A tryptophan sits on a helix at one side of this binding site, near a histidine and a methionine. The rest of the site spreads over strands, loops and another short helical stretch. The target is a head completion nuclease, or possibly one domain of it, and the binder is a 63-residue minibinder.

Target: MSKYAQGKFQLQNPQKYVGNKTPTYRSSWEYVFMQFCDNNPNILQWASEAVHINYKNPLTGKNTIYVPDFLLTYQDAHGKPHAEVVEVKPKKETTLEGAKNVRDQAAAILNMAKWEAARIWCKAHGMTFRIVTEDMIFHQGRK

Starting binder: QNLPSYEEFEGMTKKEVKRLYKRLLKKTKDPKQRRQLRRVYYRLRNAGFEPITIAFLMENKFA

Folding the sequences together gives this model.
């Protein structure tokens, strides 16, 4: 068996993980975010790929499903509960300005559509949708 | 794929979530899994999370 291009995350705090499948990272940024969820004491429970959000693909016109990277629950410094849906994405992939060809432009249009659907879905459920880039991952627990 | 949807738990009361917790606990036989289920229910409840969130996370992991 060869080493895979992606990996199964080894949980150090399995009592915090409430996904129904072993968390699998497909990028180094997803791995770093899993480490954050697993190790940060303010994160109460987290799950990988647990939420399914319906949206219309603007390129094909078909109804389809977006599965964000993470769902997490935490308490802020005042003890207030927060539930967040998170997509982890390199900063350059979050805007049209970074898209240099037709394929990258199509991906950006698709991302904008599914992330807008996620924002609406989260608001309807009292949750926050957040796109986390490499800059945001390193919020050292100060929030 | 066969994941529970958040919408399945809309409108659930705290009492209904407690009943779900008890049902899941009765069917969960592994001691480590039972400890985890209790932790999930009580920690989220005591932190003040909405019933829908508690129900979804319990069902997602322990159903």
């Amino acid at each position: 068996m060869s080493k895979y291009a992606q990996g199964k995350f080894q949980l150090q705090n399995p009592q915090k993980y409430v996904g129904n499948k072993t968390p699998t990272y497909r990028s180094s940024w997803e791995y770093v975010f899993m480490q954050f969820c697993d190790n940060n004491p303010n994160i109460l429970q987290w799950a990988s790929e647990a939420v399914h959000i319906n949206y219309k693909n603007p390129l094909t016109g078909k109804n389809t499903i977006y599965v964000p990277d993470f769902l997490l629950t935490y308490q802020d410094a005042h003890g207030k509960p927060h539930a967040e849906v998170v997509e982890v994405k390199p900063k350059k992939e979050t805007t049209l300005e970074g898209a240099k060809n037709v394929r990258d432009q199509a991906a950006a249009i698709l991302n904008m559509a599914k992330w807008e659907a996620a924002r609406i879905w989260c608001k309807a459920h009292g949750m926050t949708f957040r796109i986390v880039t490499e800059d945001m991952i390193f919020h050292q627990g100060r929030k | 794929q066969n994941l529970p949807s958040y919408e399945e738990f809309e409108g659930m009361t705290k009492k209904e979530v407690k009943r779900l917790y008890k049902r899941l606990l009765k069917k969960t036989k592994d001691p480590k899994q039972r400890r985890q289920l209790r932790r999930v229910y009580y920690r989220l409840r005591n932190a003040g999370f909405e019933p829908i969130t508690i129900a979804f996370l319990m069902e997602n992991k322990f159903a």

All structures and changes in binding here come from computation, not experiment. Each round makes one or two replacements in the working design, the best binder so far, and is judged against it.

## Round 1: F49V

Predicted affinity for the F49V variant goes down sharply. The binder's Phe49, in a loop, lies against the target's Leu44, Thr73, Pro81 and His82. With valine there, no reliable complex emerges, probably because a short, branched side chain cannot cover the same surface as a ring. The starting binder remains the working design.

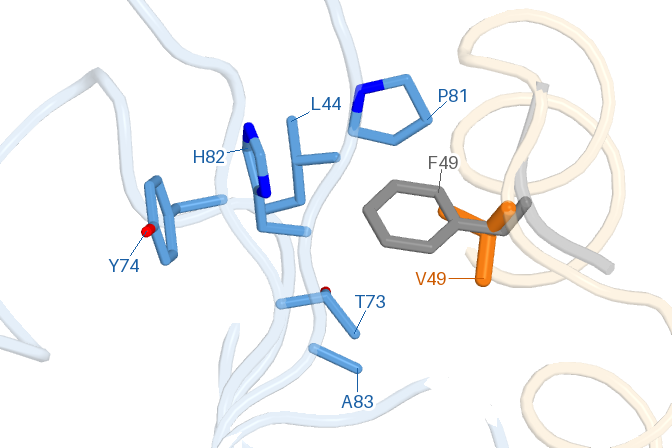
F49V near the target's Leu44, Thr73, Pro81 and His82, with the old side chain gray, the new one orange and target residues blue. Dashes in these pictures mark polar contacts in a single prediction; the discussion ignores those that don't recur across predictions.

## Round 2: Y6K and V40T

Y6K and V40T leave the binder's predicted hold on the target about as it was. The binder's Tyr6 rests on the target's Trp121, His125 and Met127, whereas lysine finds no lasting partner. Threonine turns Val40's packing against the target's Gln45 into a hydrogen bond. The binder's Glu7 and Glu10 lose their hydrogen bonds, while its Thr53 gains bonds to the target backbone at His125 and Gly126. Gains and losses may cancel, and neither replacement is kept.

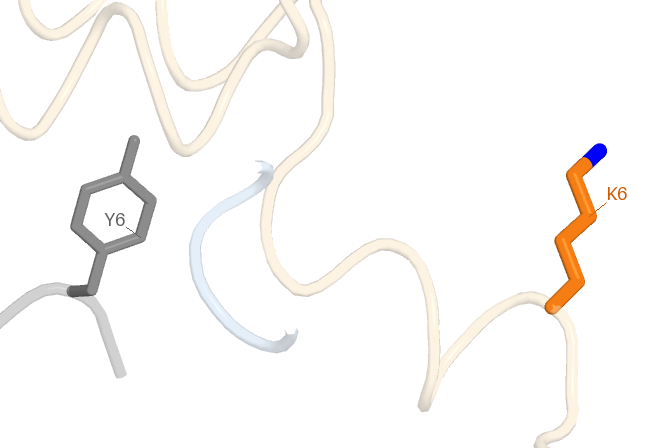
Y6K, with the old binder laid onto the new pose and no target residue near enough to draw.

## Round 3: Q36R

As a result of Q36R, predicted affinity decreases steeply. Gln36, on the binder's second helix, hydrogen-bonds to the target backbone at Pro14 and Tyr17 and touches the target's Gln15. The arginine variant cannot be placed with confidence. Its positive charge may suit this spot less well than a neutral amide, so glutamine stays.

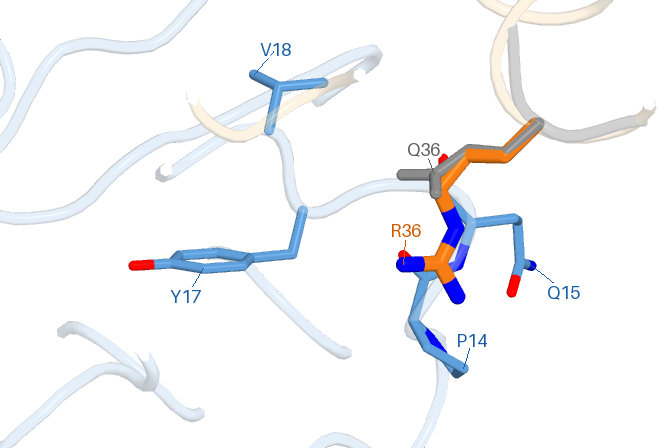
Q36R laid onto the earlier pose, beside the target's Pro14, Gln15 and Tyr17.

## Round 4: A47F

Relative to the working design, A47F is predicted to strongly disfavor complex formation. The binder's Ala47 meets the target's Gln75 with only a methyl group. Phenylalanine yields no dependable pose, which suggests too little room for a ring, and it is discarded.

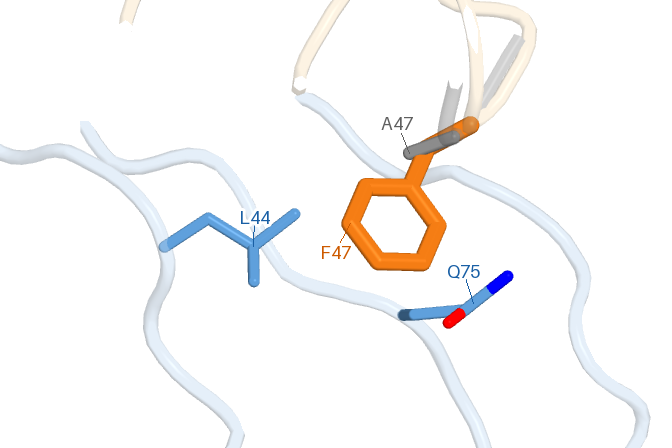
A47F beside the target's Leu44 and Gln75.

## Round 5: L3Q and F49Y

Under L3Q and F49Y, computed affinity goes down a long way. The binder's Leu3 originally touches the target's Asn20 and His52, while Phe49 covers the patch around the target's Thr73 and Pro81. Both replacements add polarity to a packing side chain, but with no trustworthy pose we cannot assign the loss to either. Both are dropped.

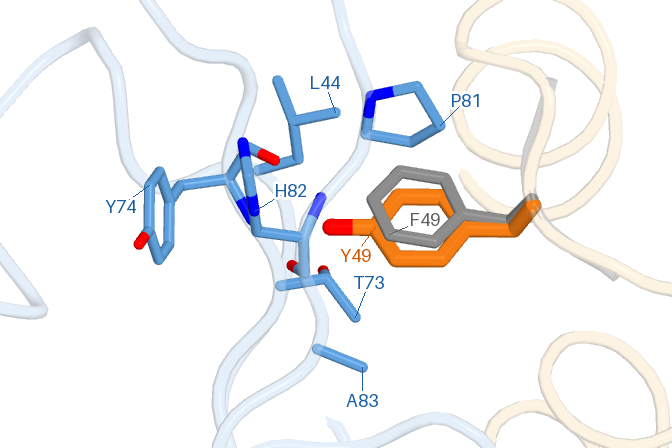
F49Y laid onto the earlier pose, among the target's Leu44, Thr73, Pro81 and His82.

## Round 6: Q36K and F56L

If Q36K and F56L are engineered into this binder, the target is expected to find it a much looser partner. Lysine preserves the contacts of Gln36. On the binder's third helix, Leu56 gives up the phenylalanine's contacts with the target's Ala50 and Leu71 and touches Trp121 instead, and the binder's Leu3, Tyr6 and Glu7 each lose a contact. Positive charge at position 36 is again a suspect, but the two effects cannot be separated. Neither replacement is kept.

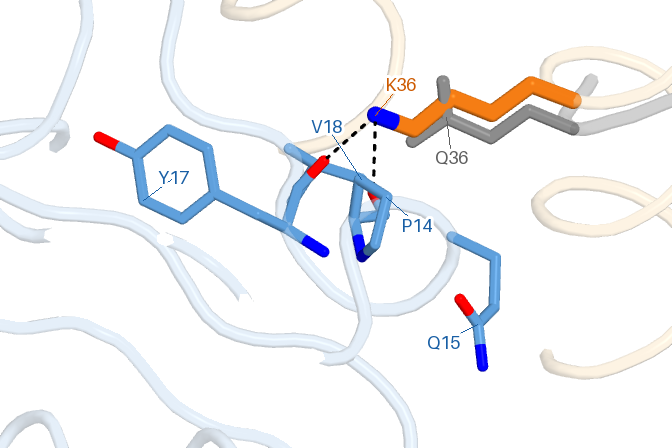
Q36K beside the target's Pro14, Gln15 and Tyr17.

## Round 7: N60L

Predicted affinity for the N60L variant goes up. Asn60, on the binder's third helix, hydrogen-bonds to the backbone of the target's Val18 and touches Asn20. Leucine gives up that bond but nestles against the target's Val18, Gly19, Asn20 and Ala50, and the binder's Phe56 now reaches the target's Val51. Burying this largely nonpolar patch is probably worth more than the hydrogen bond, which water can also supply. N60L enters the working design.

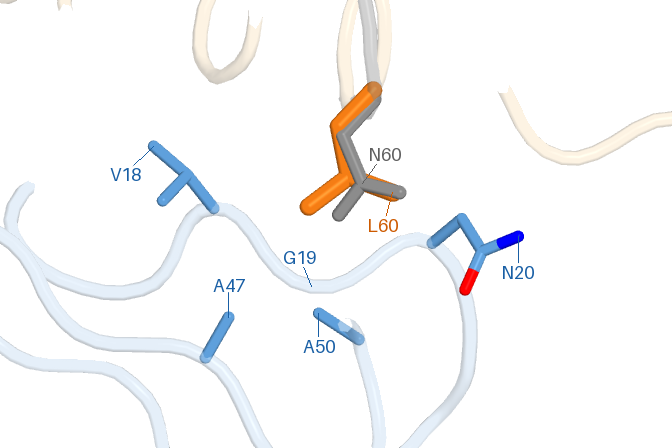
N60L among the target's Val18, Gly19, Asn20 and Ala50.

## Round 8: G48F and K61F

G48F and K61F leave the predicted hold on the target far looser. The binder's Gly48 only grazes the target's Pro81, and its Lys61 leans on the target's Val18. With two new rings, no convincing complex forms. The loop may need glycine's flexibility, or either ring may crowd the interface. The pair is set aside.

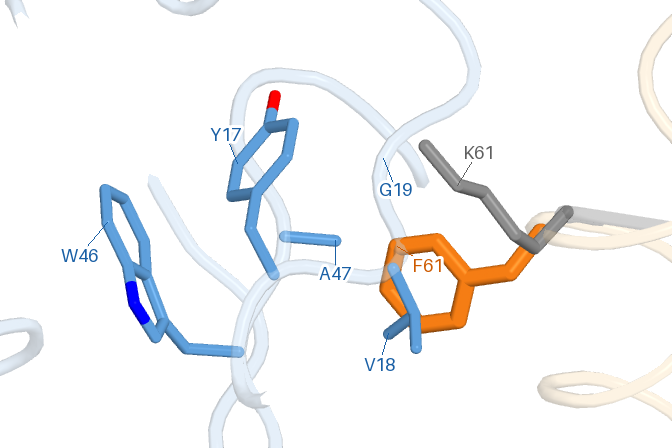
K61F laid onto the earlier pose, near the target's Tyr17, Val18 and Gly19.

## Round 9: F49Y and F56V

With F49Y and F56V, predicted affinity roughly holds. The binder's Tyr49 loses the target's Leu44 but keeps Thr73, Pro81, His82 and Ala83, and adds hydrogen bonds to the backbone of Tyr74 and His82. At binder position 56, valine trades the target's Val51 and Leu71 for His125 and Met127.

Tyrosine can therefore be accommodated at position 49 in this setting. That casts some suspicion on L3Q in round 5, although the backgrounds differ. The working design is unchanged.

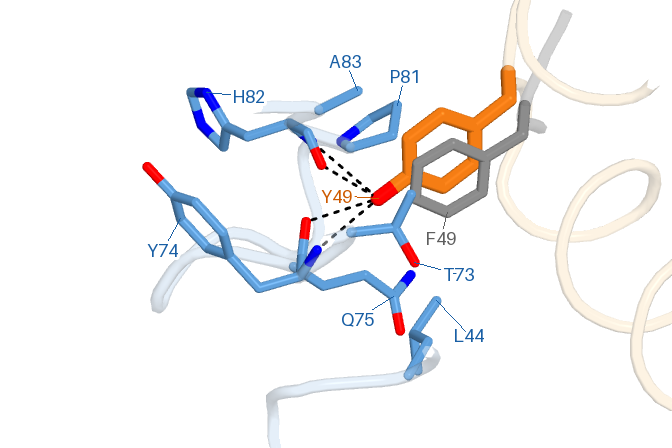
F49Y among the target's Thr73, Tyr74, Pro81, His82 and Ala83.

## Round 10: L44F

Relative to the working design, L44F is predicted to disfavor complex formation severely. The binder's Leu44 fits against the target's own Leu44 and Gln45. Phenylalanine is hydrophobic too, yet gives no credible pose, so size and shape probably matter here. Leucine stays.

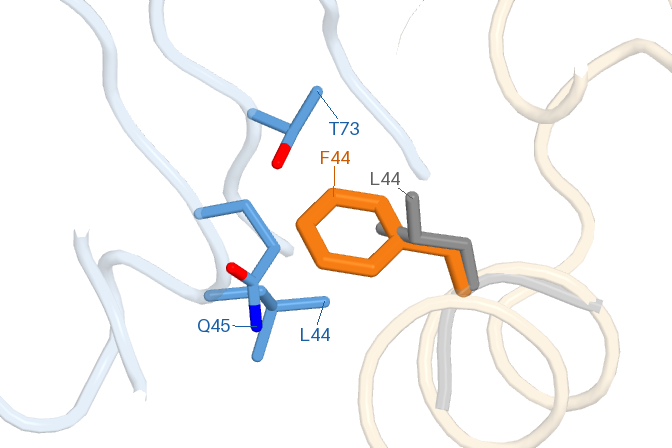
L44F laid onto the earlier pose, facing the target's Leu44, Gln45 and Thr73.

## Round 11: Q36W

Under Q36W, predicted affinity holds about steady. Tryptophan gives up the glutamine's backbone hydrogen bonds and lies against the target's Pro14 and Gln15, where ring packing may compensate. Since so large a residue is tolerated, charge looks a likelier explanation than bulk for the arginine result. Gln36 is retained.

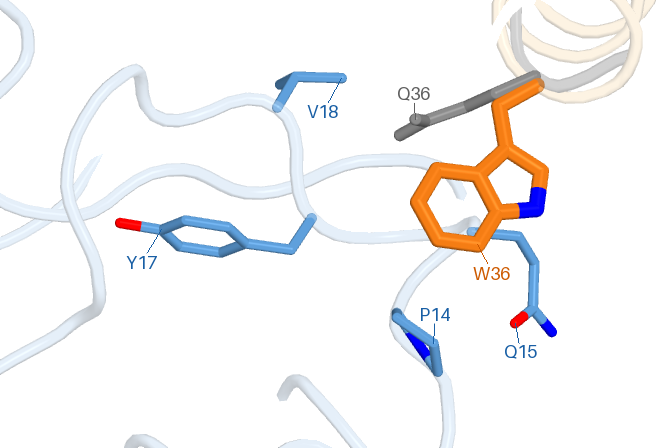
Q36W beside the target's Pro14, Gln15 and Tyr17.

## Round 12: Y6L and E7N

If Y6L and E7N are built into the binder, the target is expected to find it a tighter partner. The binder's Tyr6 had covered the target's Trp121, His125 and Met127, and Glu7 had hydrogen-bonded to Trp121. Neither new residue makes a stable contact. Instead, the binder's Ile52 and Thr53 engage the target's His125, and its Leu44 reaches the target's Thr73, while its Leu3, Glu10 and Gln36 each lose a contact.

Releasing the N-terminal loop may let the third helix settle against the target. However, round 2 shows a similar exchange without a gain, so contacts explain this only partly. Both replacements join the working design, and neither can be credited alone.

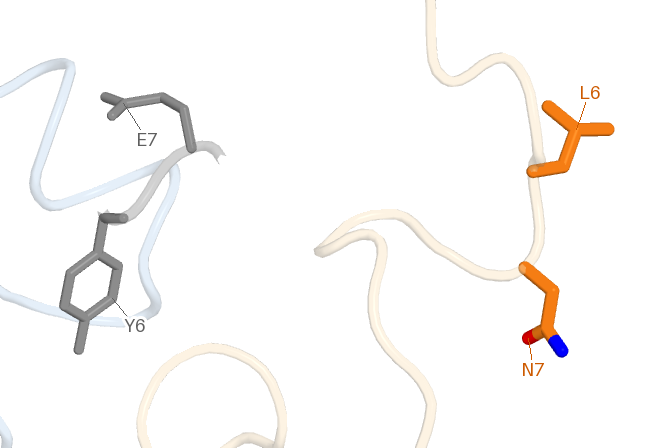
Y6L and E7N, with the old binder laid onto the new pose and no target residue near enough to draw.

## Round 13: T53I

Predicted affinity for the T53I variant goes down. The binder's Thr53 hydrogen-bonds to the target backbone at His125 and Gly126 and touches Met127. Isoleucine keeps Met127 and adds the target's Ala83, but has no hydroxyl for those bonds. The binder's Ile52 and Leu60 also each lose a contact. The exposed backbone seems to favor a polar partner, so threonine stays.

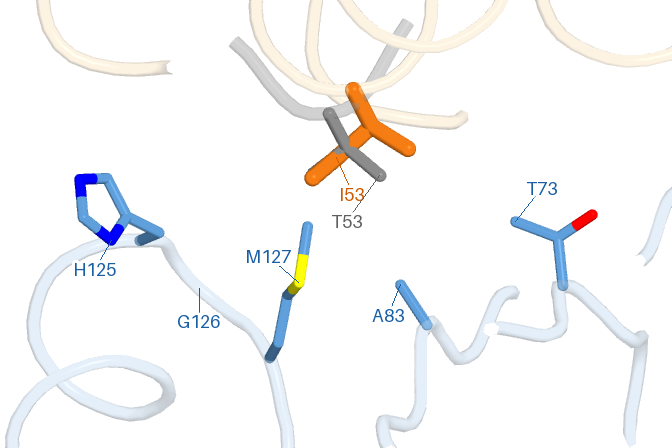
T53I near the target's Ala83, His125, Gly126 and Met127.

## Round 14: L57S

L57S leaves the modelled hold on the target much looser. The binder's Leu57 spans the target's Val18, Gln45, Leu71 and Thr73. Serine merely brushes Gln45, and the contact between the two chains' Leu44 residues disappears. The small polar side chain probably leaves a hollow in the hydrophobic center of the interface, and it is not adopted.

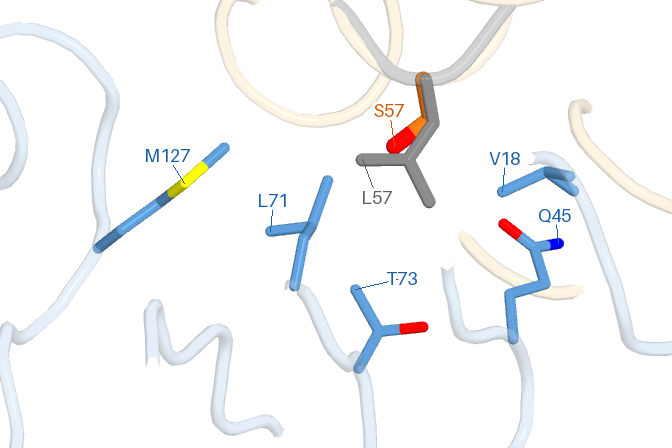
L57S among the target's Val18, Gln45, Leu71 and Thr73.

## Round 15: S5L and L60N

As a result of S5L and L60N, computed affinity decreases greatly. The binder's Ser5 has no regular target partner, whereas its Leu60 covers the target's Val18 and Ala50. The variant has no reliable pose. Since L60N undoes the replacement from round 7, lost nonpolar packing is the likelier cause, though this pair alone cannot show it. Both are dropped.

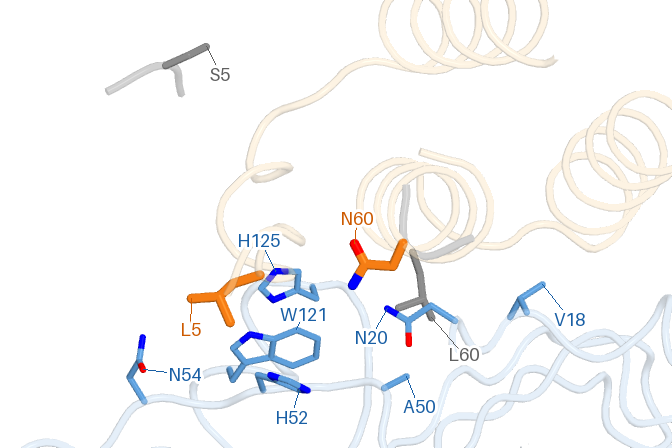
L60N and S5L laid onto the earlier pose, with the target's Val18, Asn20, Ala50, Trp121 and His125.

## Round 16: F49I

Relative to the working design, F49I is predicted to disfavor complex formation. At binder position 49, isoleucine keeps the target's Thr73 and Pro81 but loses Leu44, His82 and Ala83. Elsewhere, the binder's Arg43 and Lys61 gain contacts while its Val40 and Leu60 lose some. As with valine, a branched aliphatic side chain seems unable to stand in for a broad ring. Phe49 stays.

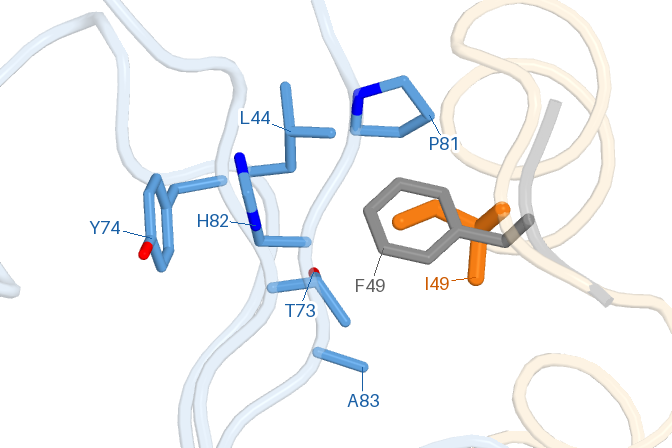
F49I among the target's Leu44, Thr73, Pro81, His82 and Ala83.

## Round 17: S5L

Under S5L, predicted affinity stays essentially level. Neither serine nor leucine at binder position 5 holds a steady contact with the target. This neutral result points to L60N as the source of the loss in round 15. The working design keeps Ser5.

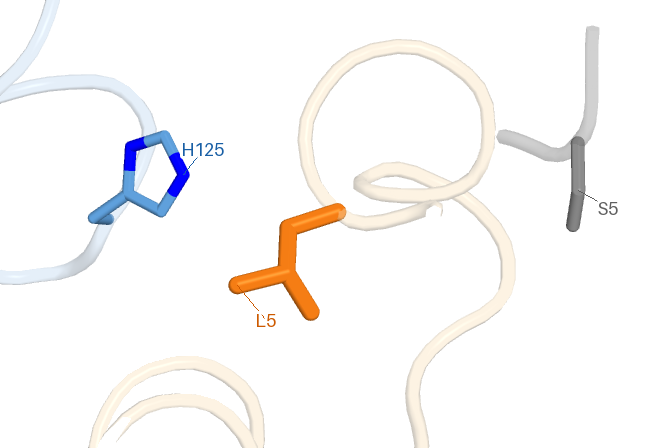
S5L near the target's His125, with the old binder laid onto the new pose.

## What the target favors

The best design overall is the one from round 12, carrying Y6L, E7N and N60L. It is predicted to bind better than the starting binder, and its interface is modelled with confidence.

Final binder: QNLPSLNEFEGMTKKEVKRLYKRLLKKTKDPKQRRQLRRVYYRLRNAGFEPITIAFLMELKFA

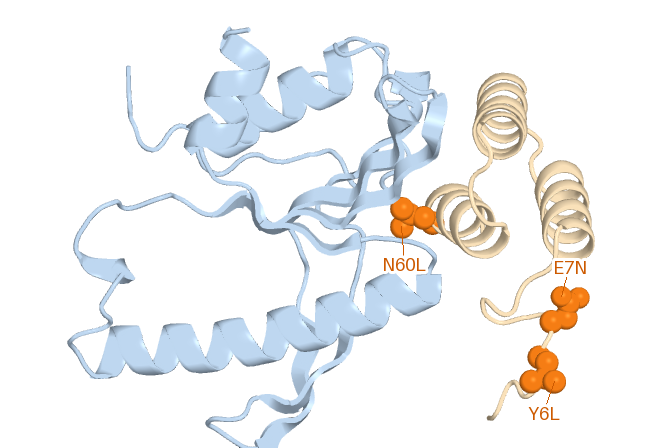
The whole final complex, with the target pale blue, the binder pale orange and side chains that differ from the start as orange spheres.

The predictions favor an interface carried by the binder's second and third helices and the loop between them. Binder position 49 prefers an aromatic ring over the target's Thr73, Pro81, His82 and Ala83. Leucines suit binder positions 57 and 60, on the nonpolar surface around the target's Val18, and threonine suits position 53, facing the target backbone at His125 and Gly126. The binder's Phe56 adds broad packing, though its replacements are tested only in pairs. Position 36 does best with an uncharged residue, either glutamine or tryptophan. The N-terminal loop's contacts around the target's Trp121 appear dispensable.

On the binder, the predictions argue against valine or isoleucine at 49, loss of the hydroxyl at 53, small polar residues at 57 and 60, and probably positive charge at 36. They also argue against phenylalanine at 44 or 47, where leucine and alanine appear to fill the available space already.